Q: The target is a DUF3168 domain-containing protein from Nocardiopsis.

Target sequence: MTVLDPSCPNLLATVISWHTQELPEVRAVTKNPATGQFKQAMPLVRFRPSPGGTSTWAGDTTTLLDVDWYDTSDDVLWASVRATTTVLERLAARHHAGLLVDDCAVHMVPGAAPYEDESVVRAFGVFRVTTRS

Starting nanobody: QVQLQESGGGLVQAGGSLRLSCAVSGISSSTYANYWYRQAPGKQRELVAIIFIQGIIFYADSAKGRFTISRDNTKNTVYLQMDNLKPEDTAVYYCNAGLRLDSYWGQGTQVTVSS

Structure prediction before any mutation:
């Protein structure tokens, strides 16, 4: 039975484990810290499954991951975006944390996104991840 | 006591090369991301390059293809090799070691590129 969960807990755990191993300078989470701790956790990247972004064919599961980056420095934000992209692309064709990742690639190129606190800069992008169970 | 000390700056003609060094003490260069910034007179400080803890490298657009960041963990030193220098590269160059909120700056080294 293929594990198909809207939150995709196996995939999120794998991506966070991989990202934390390869890029510890950018804190990887699935849920943003509380407001009083938010800036202290930066540079920050958040991974969430895109709503309705999972499909399965012949034992392969493709999941769209929403990726948000947060920082107080625009320069560091974009360095973090580039570094996360490199790290995620390196997960392709790799077995990590009990999951075989066939492919991991940009689906929607990261771009600047608005955020309510003017002292915070945000970027948003989408990655397509293909796994086998 | 954490200290970062830049060296290797100076005057060079356009098209020339310089190698900047950042000697790191009080922390290991391998446990922080290492940055090069520069600030030209009358301009805001800008990021030039980063080498992350695991060796991923980022270059700003102005540096790509001409500058190379590297790190020698046995000497606890970070380098910036600058080739094909242009007058626009004239600035004070700063190294930085950073991990989240921890941030340590050097005093800077002047690079002047004459036409």
């Amino acid at each position: 039975m293929t594990v198909l969960d809207p939150s995709c807990p196996n995939l999120l755990a794998t991506v966070i484990s991989w990202h934390t191993q390869e890029l510890p300078e950018v804190r990887a989470v699935t849920k943003n810290p509380a407001t009083g701790q938010f800036k202290q956790a930066m540079p920050l990247v958040r991974f969430r499954p895109s709503p309705g972004g999972t499909s399965t064919w012949a034992g392969d599961t493709t999941t769209l991951l929403d990726v948000d980056w947060y920082d107080t420095s625009d320069d560091v934000l974009w360095a973090s975006v580039r570094a996360t992209t490199t790290v995620l692309e390196r997960l392709a064709a790799r077995h990590h944390a009990g999951l075989l990742v066939d492919d991991c690639a940009v689906h929607m190129v990261p771009g600047a996104a608005p955020y309510e606190d003017e002292s915070v800069v945000r970027a948003f992008g989408v990655f397509r991840v293909t796994t086998r169970s | 006591q954490v200290q970062l000390q830049e060296s290797g700056g100076g005057l060079v003609q356009a098209g020339g090369s310089l190698r900047l060094s950042c000697a790191v003490s009080g922390i290991s260069s391998s446990t922080y991301a290492n940055y090069w910034y520069r600030q030209a007179p009358g301009k805001q400080r800008e990021l030039v390059a980063i080498i992350f803890i695991q060796g991923i490298i980022f270059y700003a657009d102005s540096a790509k293809g001409r500058f190379t960041i590297s790190r020698d963990n046995t000497k606890n030193t970070v380098y910036l090799q600058m080739d094909n220098l242009k007058p626009e590269d004239t600035a004070v160059y700063y190294c930085n070691a950073g991990l989240r909120l921890d941030s340590y700056w050097g005093q800077g080294t002047q690079v002047t590129v004459s036409s």

A: All structures and changes in binding discussed here are computed predictions, not measurements.

Q: Round 1 is I53L, numbering sequentially along each chain. The binder's I53, in CDR2, rests against target P24 and E25 and hydrogen-bonds to E25 through its backbone. What happens?

A: Predicted binding is reduced, so the starting design remains the baseline, the best so far. Leucine keeps the same contacts, which leaves the loss unexplained.

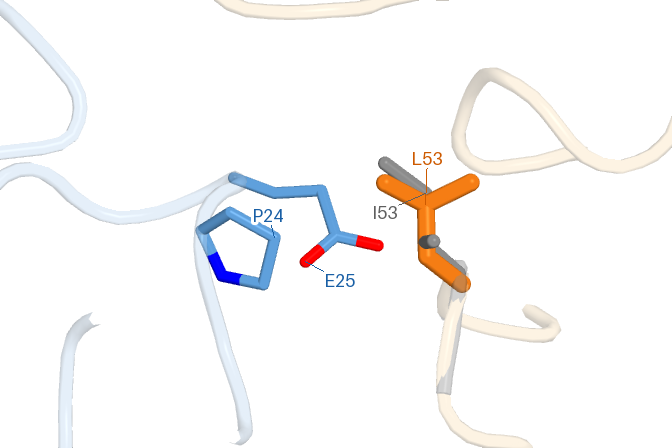
I53L beside target P24 and E25, with the old side chain gray, the new one orange and target residues blue. Here and below, any dashes link polar atoms that lie close in one sampled model; a bond that most other predictions lack is treated as absent in the text.

Q: Round 2 is F52Y/G98R. F52 in CDR2 lies against target L23, E25, A79 and A83, while G98 in CDR3 has no consistent contact. How does the pair do?

A: It ranks about the same and is not kept. Y52 retains its partners except A79, and R98 only grazes target V76. Elsewhere, binder I53 and L99 lose their packing against target P24 and E25 respectively, and binder R100 loses its hydrogen bond to P24, all at little apparent cost.

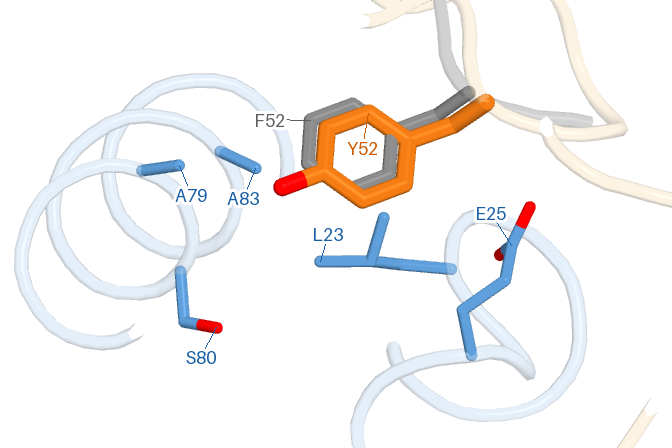
F52Y among target L23, E25, A79 and A83.

Q: Round 3 changes that same phenylalanine alone, with F52A. What follows?

A: This is a far poorer predicted binder, with no reliable placement on the target. The ring probably fills a largely nonpolar patch between the target's L23 loop and A79 helix, which a methyl group cannot span.

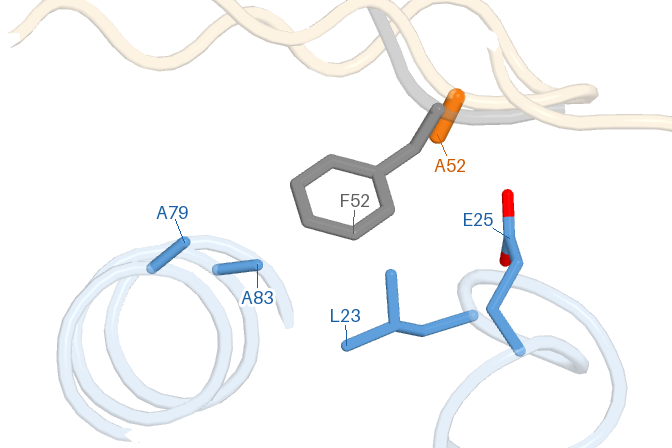
F52A laid onto the earlier pose, with target L23, E25, A79 and A83.

Q: In round 4 the mutation is I50F, at a CDR2 residue that just brushes target A79. How does it rank?

A: Far worse, and the complex cannot be modelled with confidence. There may be too little room here for a rigid aromatic ring.

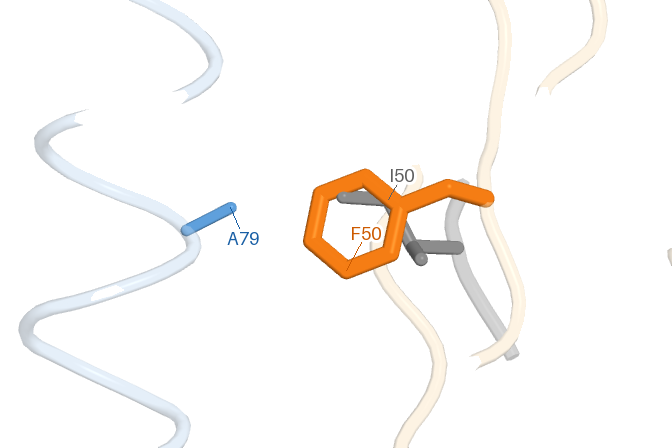
I50F next to target A79.

Q: Round 5 tries I50Y at the same lightly touching position. And tyrosine?

A: It ranks worse than the baseline. Y50 presses against target A79, but the nanobody shifts. Its T31 meets target P24, while its A33, L47 and F58 lose contact with target E25, D75 and A79 respectively. Both aromatic replacements suggest that added bulk here disturbs the surrounding fit.

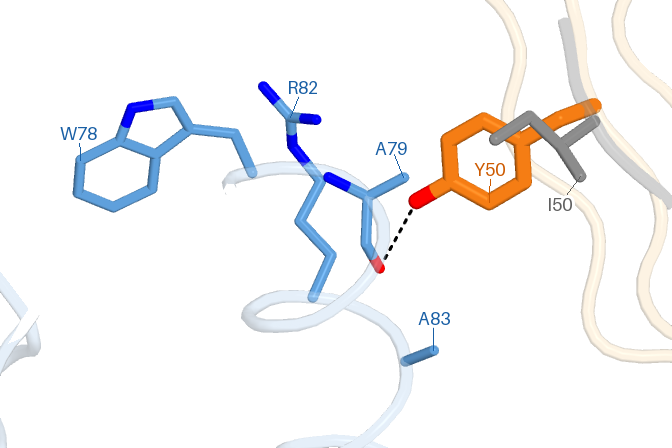
I50Y with target W78, A79, R82 and A83.

Q: Round 6 is I56K. This CDR2 isoleucine sits against target A83. What is the result?

A: Predicted binding is greatly reduced, and no dependable pose emerges. A likely reason is that lysine brings a charge to a nonpolar contact, on a target helix already carrying positive R82 and R90.

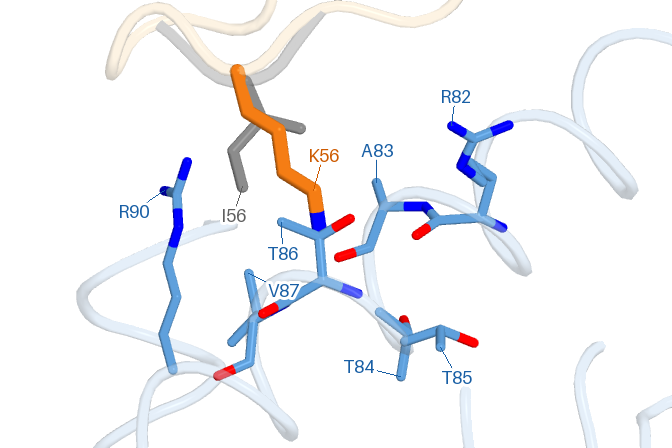
I56K laid onto the earlier pose, near target R82, A83, T86, V87 and R90.

Q: Round 7 is R100S, in CDR3. R100 hydrogen-bonds to the backbone of target P24 and leans on target R27, despite their shared positive charge. How does serine fare?

A: It makes a poorer predicted binder. S100 only skims target R27, Q40, M42 and P43. Losing the packing and hydrogen bond seems to outweigh any relief from repulsion.

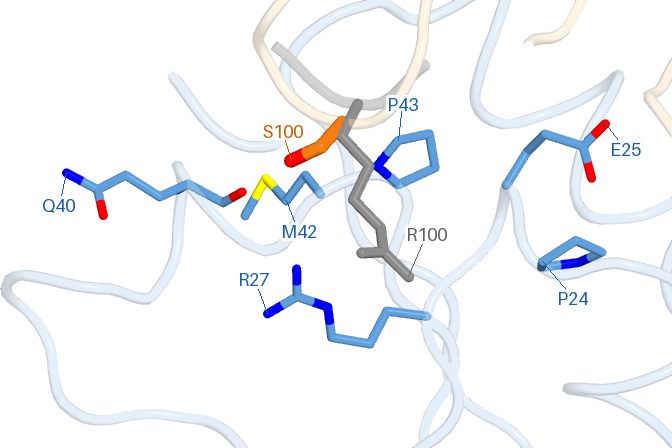
R100S with target P24, R27, Q40, M42 and P43.

Q: Round 8 combines Q54K/L99N. Q54 in CDR2 hydrogen-bonds to the backbone of target Q21 and touches E22, and L99 in CDR3 contacts target E25. What do they do together?

A: Predicted binding is improved, and this becomes the baseline. K54 preserves both of glutamine's interactions, while N99 has no lasting contact. A positive side chain beside acidic E22 plausibly helps, but neither mutation is tested alone, so the credit belongs to the pair.

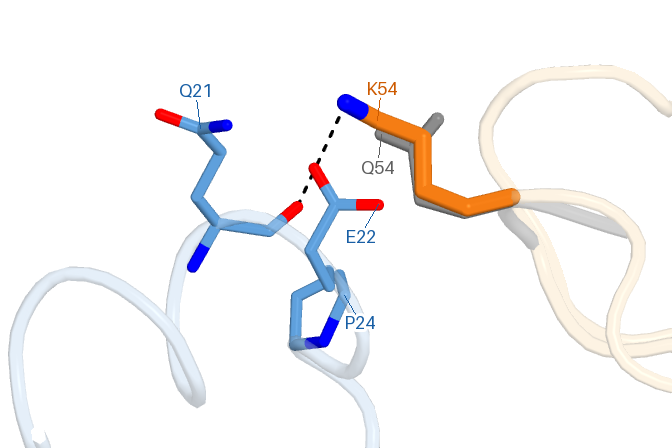
Q54K beside target Q21, E22 and P24.

Q: Round 9 adds S29A/F58H to that baseline. S29 in CDR1 makes no regular contact, and F58 in CDR2 lies against target A79 and R82. What is the effect?

A: Predicted binding is essentially unchanged, and the pair is left behind. A29 stays out of contact, and H58 touches the same residues as phenylalanine, suggesting that another flat ring can serve. A salt bridge also appears between binder K54 and target E22.

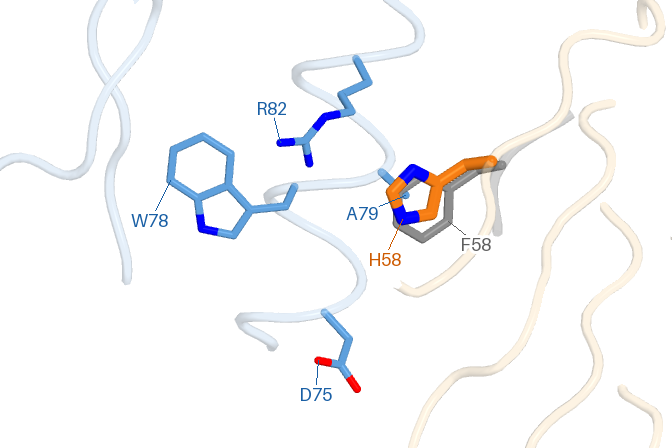
F58H with target D75, W78, A79 and R82.

Q: Round 10 is F58A, at that same contact with target A79 and R82. Where does it land?

A: It ranks worse. A58 still reaches A79 but no longer R82. Binder I56 gains contact with target V87, and binder D61 forms a salt bridge with R82, yet these apparently cannot replace a ring lying along the arginine.

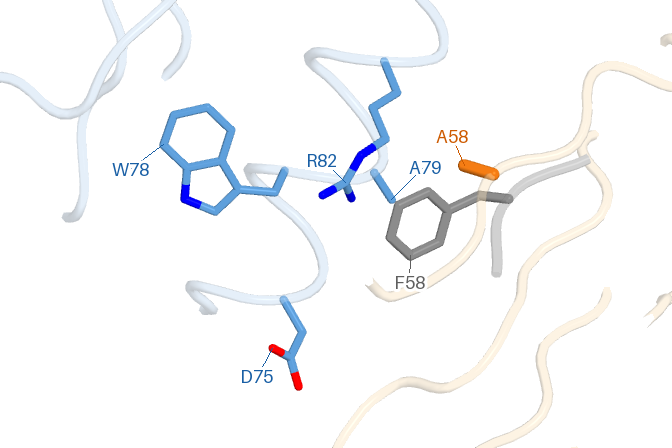
F58A with target D75, W78, A79 and R82.

Q: Round 11 is F52G/R100K. F52 covers target L23, E25, A79 and A83. R100 still leans on target R27, but in this baseline it hydrogen-bonds to the backbone of target Q40. What comes of it?

A: The variant ranks far worse and has no trustworthy pose. Losing the F52 ring could be enough, judging by F52A, so this says little about lysine at 100.

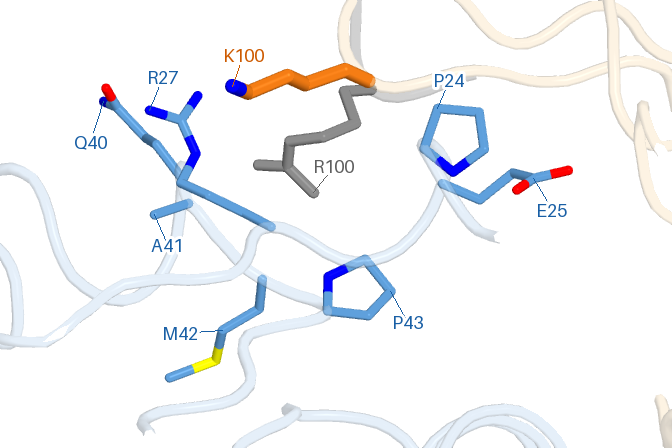
R100K laid onto the earlier pose, near target P24, E25, R27 and Q40.

Q: Round 12 pairs A33E/R100W. A33 in CDR1 touches target E25, and R100 has those contacts with target R27 and Q40. What is predicted?

A: A large reduction in predicted binding, with the nanobody's position left uncertain. Glutamate at 33 could repel or crowd E25, and tryptophan may be too bulky at 100. The two effects cannot be separated.

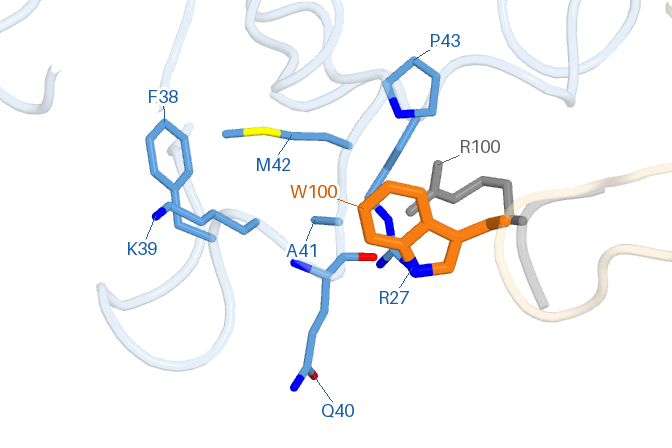
R100W laid onto the earlier pose, near target R27, Q40, M42 and P43.

Q: Round 13 changes only the alanine facing target E25, with A33M. How does that compare?

A: It is a much poorer predicted binder. M33 still touches E25, so the contacts alone do not explain the drop. Since methionine is uncharged, limited space is a reasonable guess, and one that also fits the variant containing A33E.

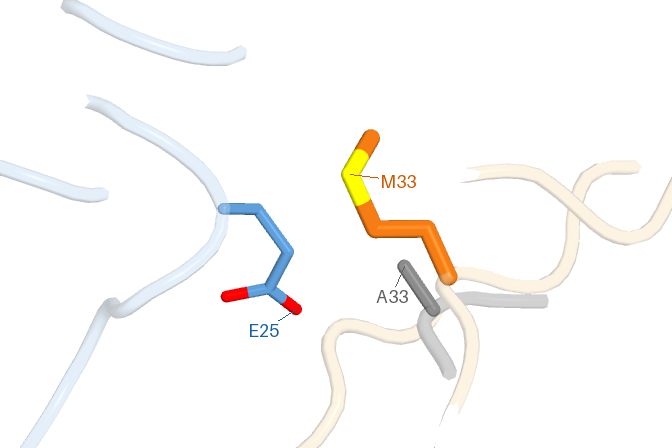
A33M beside target E25.

Q: Round 14 is R100L, replacing the arginine that lies against target R27 and bonds to the Q40 backbone. What happens?

A: It ranks better and joins Q54K/L99N in the baseline. L100 gives up the hydrogen bond and settles against target E25 and R27. Charged residues have nonpolar stems, and leucine can probably use these without the repulsion arginine faces. Serine also removes the charge, but seems too short to supply that packing.

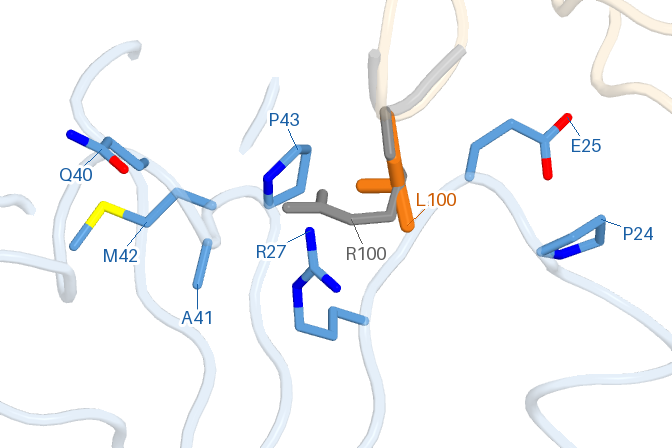
R100L with target P24, E25, R27 and Q40.

Q: Round 15 is K54H. Here K54 bonds to the backbone of target Q21, lies against E22 and forms a salt bridge with it. How does histidine do?

A: Predicted binding is reduced. H54 keeps the hydrogen bond and the E22 contact, and even adds target P24, but the salt bridge is gone. Histidine is mostly neutral, so this suggests that the positive charge matters.

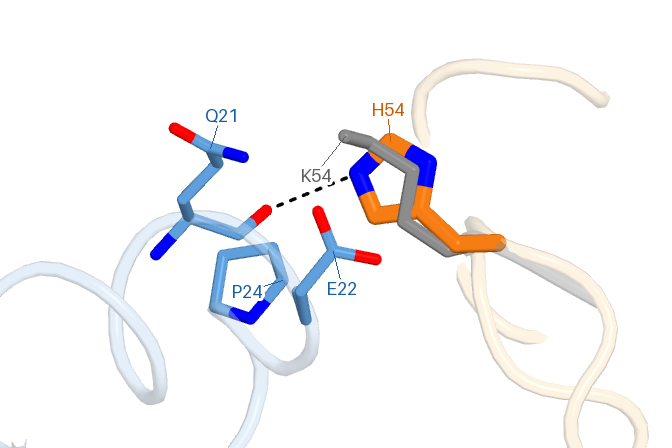
K54H beside target Q21, E22 and P24.

Q: Round 16 applies F52Y/G98R to the current baseline. F52 still meets target L23, E25, A79 and A83, and G98 has no stable partner. What is the outcome in this setting?

A: Predicted binding is about unchanged, so the baseline stays. Again Y52 loses A79, and R98 scarcely reaches target V76. Tyrosine appears tolerable in both backgrounds, at least alongside G98R.

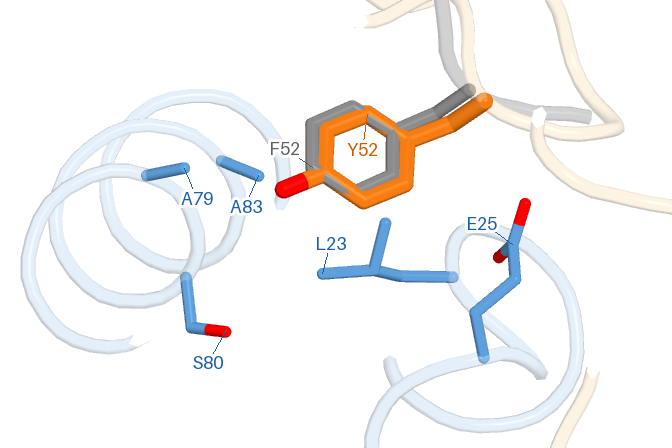
F52Y among target L23, E25, A79 and A83.

Q: Round 17 is I53N. I53 rests on target P24 and E25, with its backbone bonded to E25. How does it rank?

A: Worse than the baseline. N53 holds the backbone bond and the P24 contact but stops packing against E25. Because leucine also falls short, isoleucine's particular branched shape may matter as well as its nonpolar character.

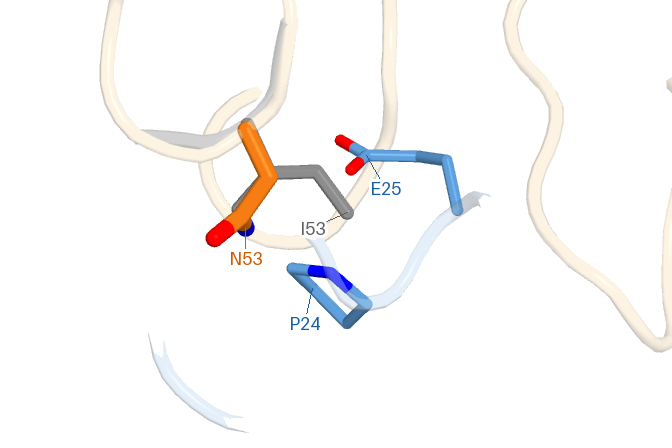
I53N beside target P24 and E25.

Q: Which design comes out best overall?

A: The one from round 14, carrying Q54K/L99N/R100L. It is a far better predicted binder than the start, and its interface is modelled with confidence.

Final sequence: QVQLQESGGGLVQAGGSLRLSCAVSGISSSTYANYWYRQAPGKQRELVAIIFIKGIIFYADSAKGRFTISRDNTKNTVYLQMDNLKPEDTAVYYCNAGNLLDSYWGQGTQVTVSS

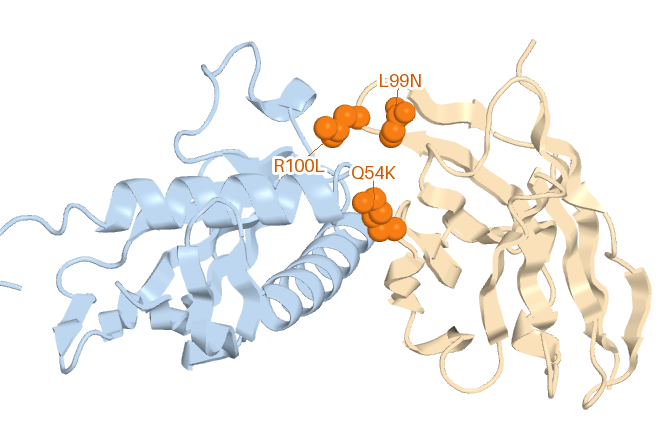
The whole final complex, with the target pale blue, the binder pale orange and side chains that differ from the start as orange spheres.

Q: So what does this target want from a binder?

A: The predictions favor a largely nonpolar CDR2 spanning the target's L23 to E25 loop and the neighboring helix. That means an aromatic ring at binder position 52, isoleucine at 53, a nonpolar side chain at 56 against target A83 and T86, and a ring at 58 along target A79 and R82. They also favor lysine at 54 beside target E22, introduced together with N99, and leucine at 100 against target E25 and R27.

They disfavor enlarging binder A33, putting aromatic rings at 50, stripping the rings from 52 or 58, placing lysine at 56, and shrinking 100 to serine. Positive charge appears to suit the area around target E22, while uncharged packing is preferred beside target R27 and A83.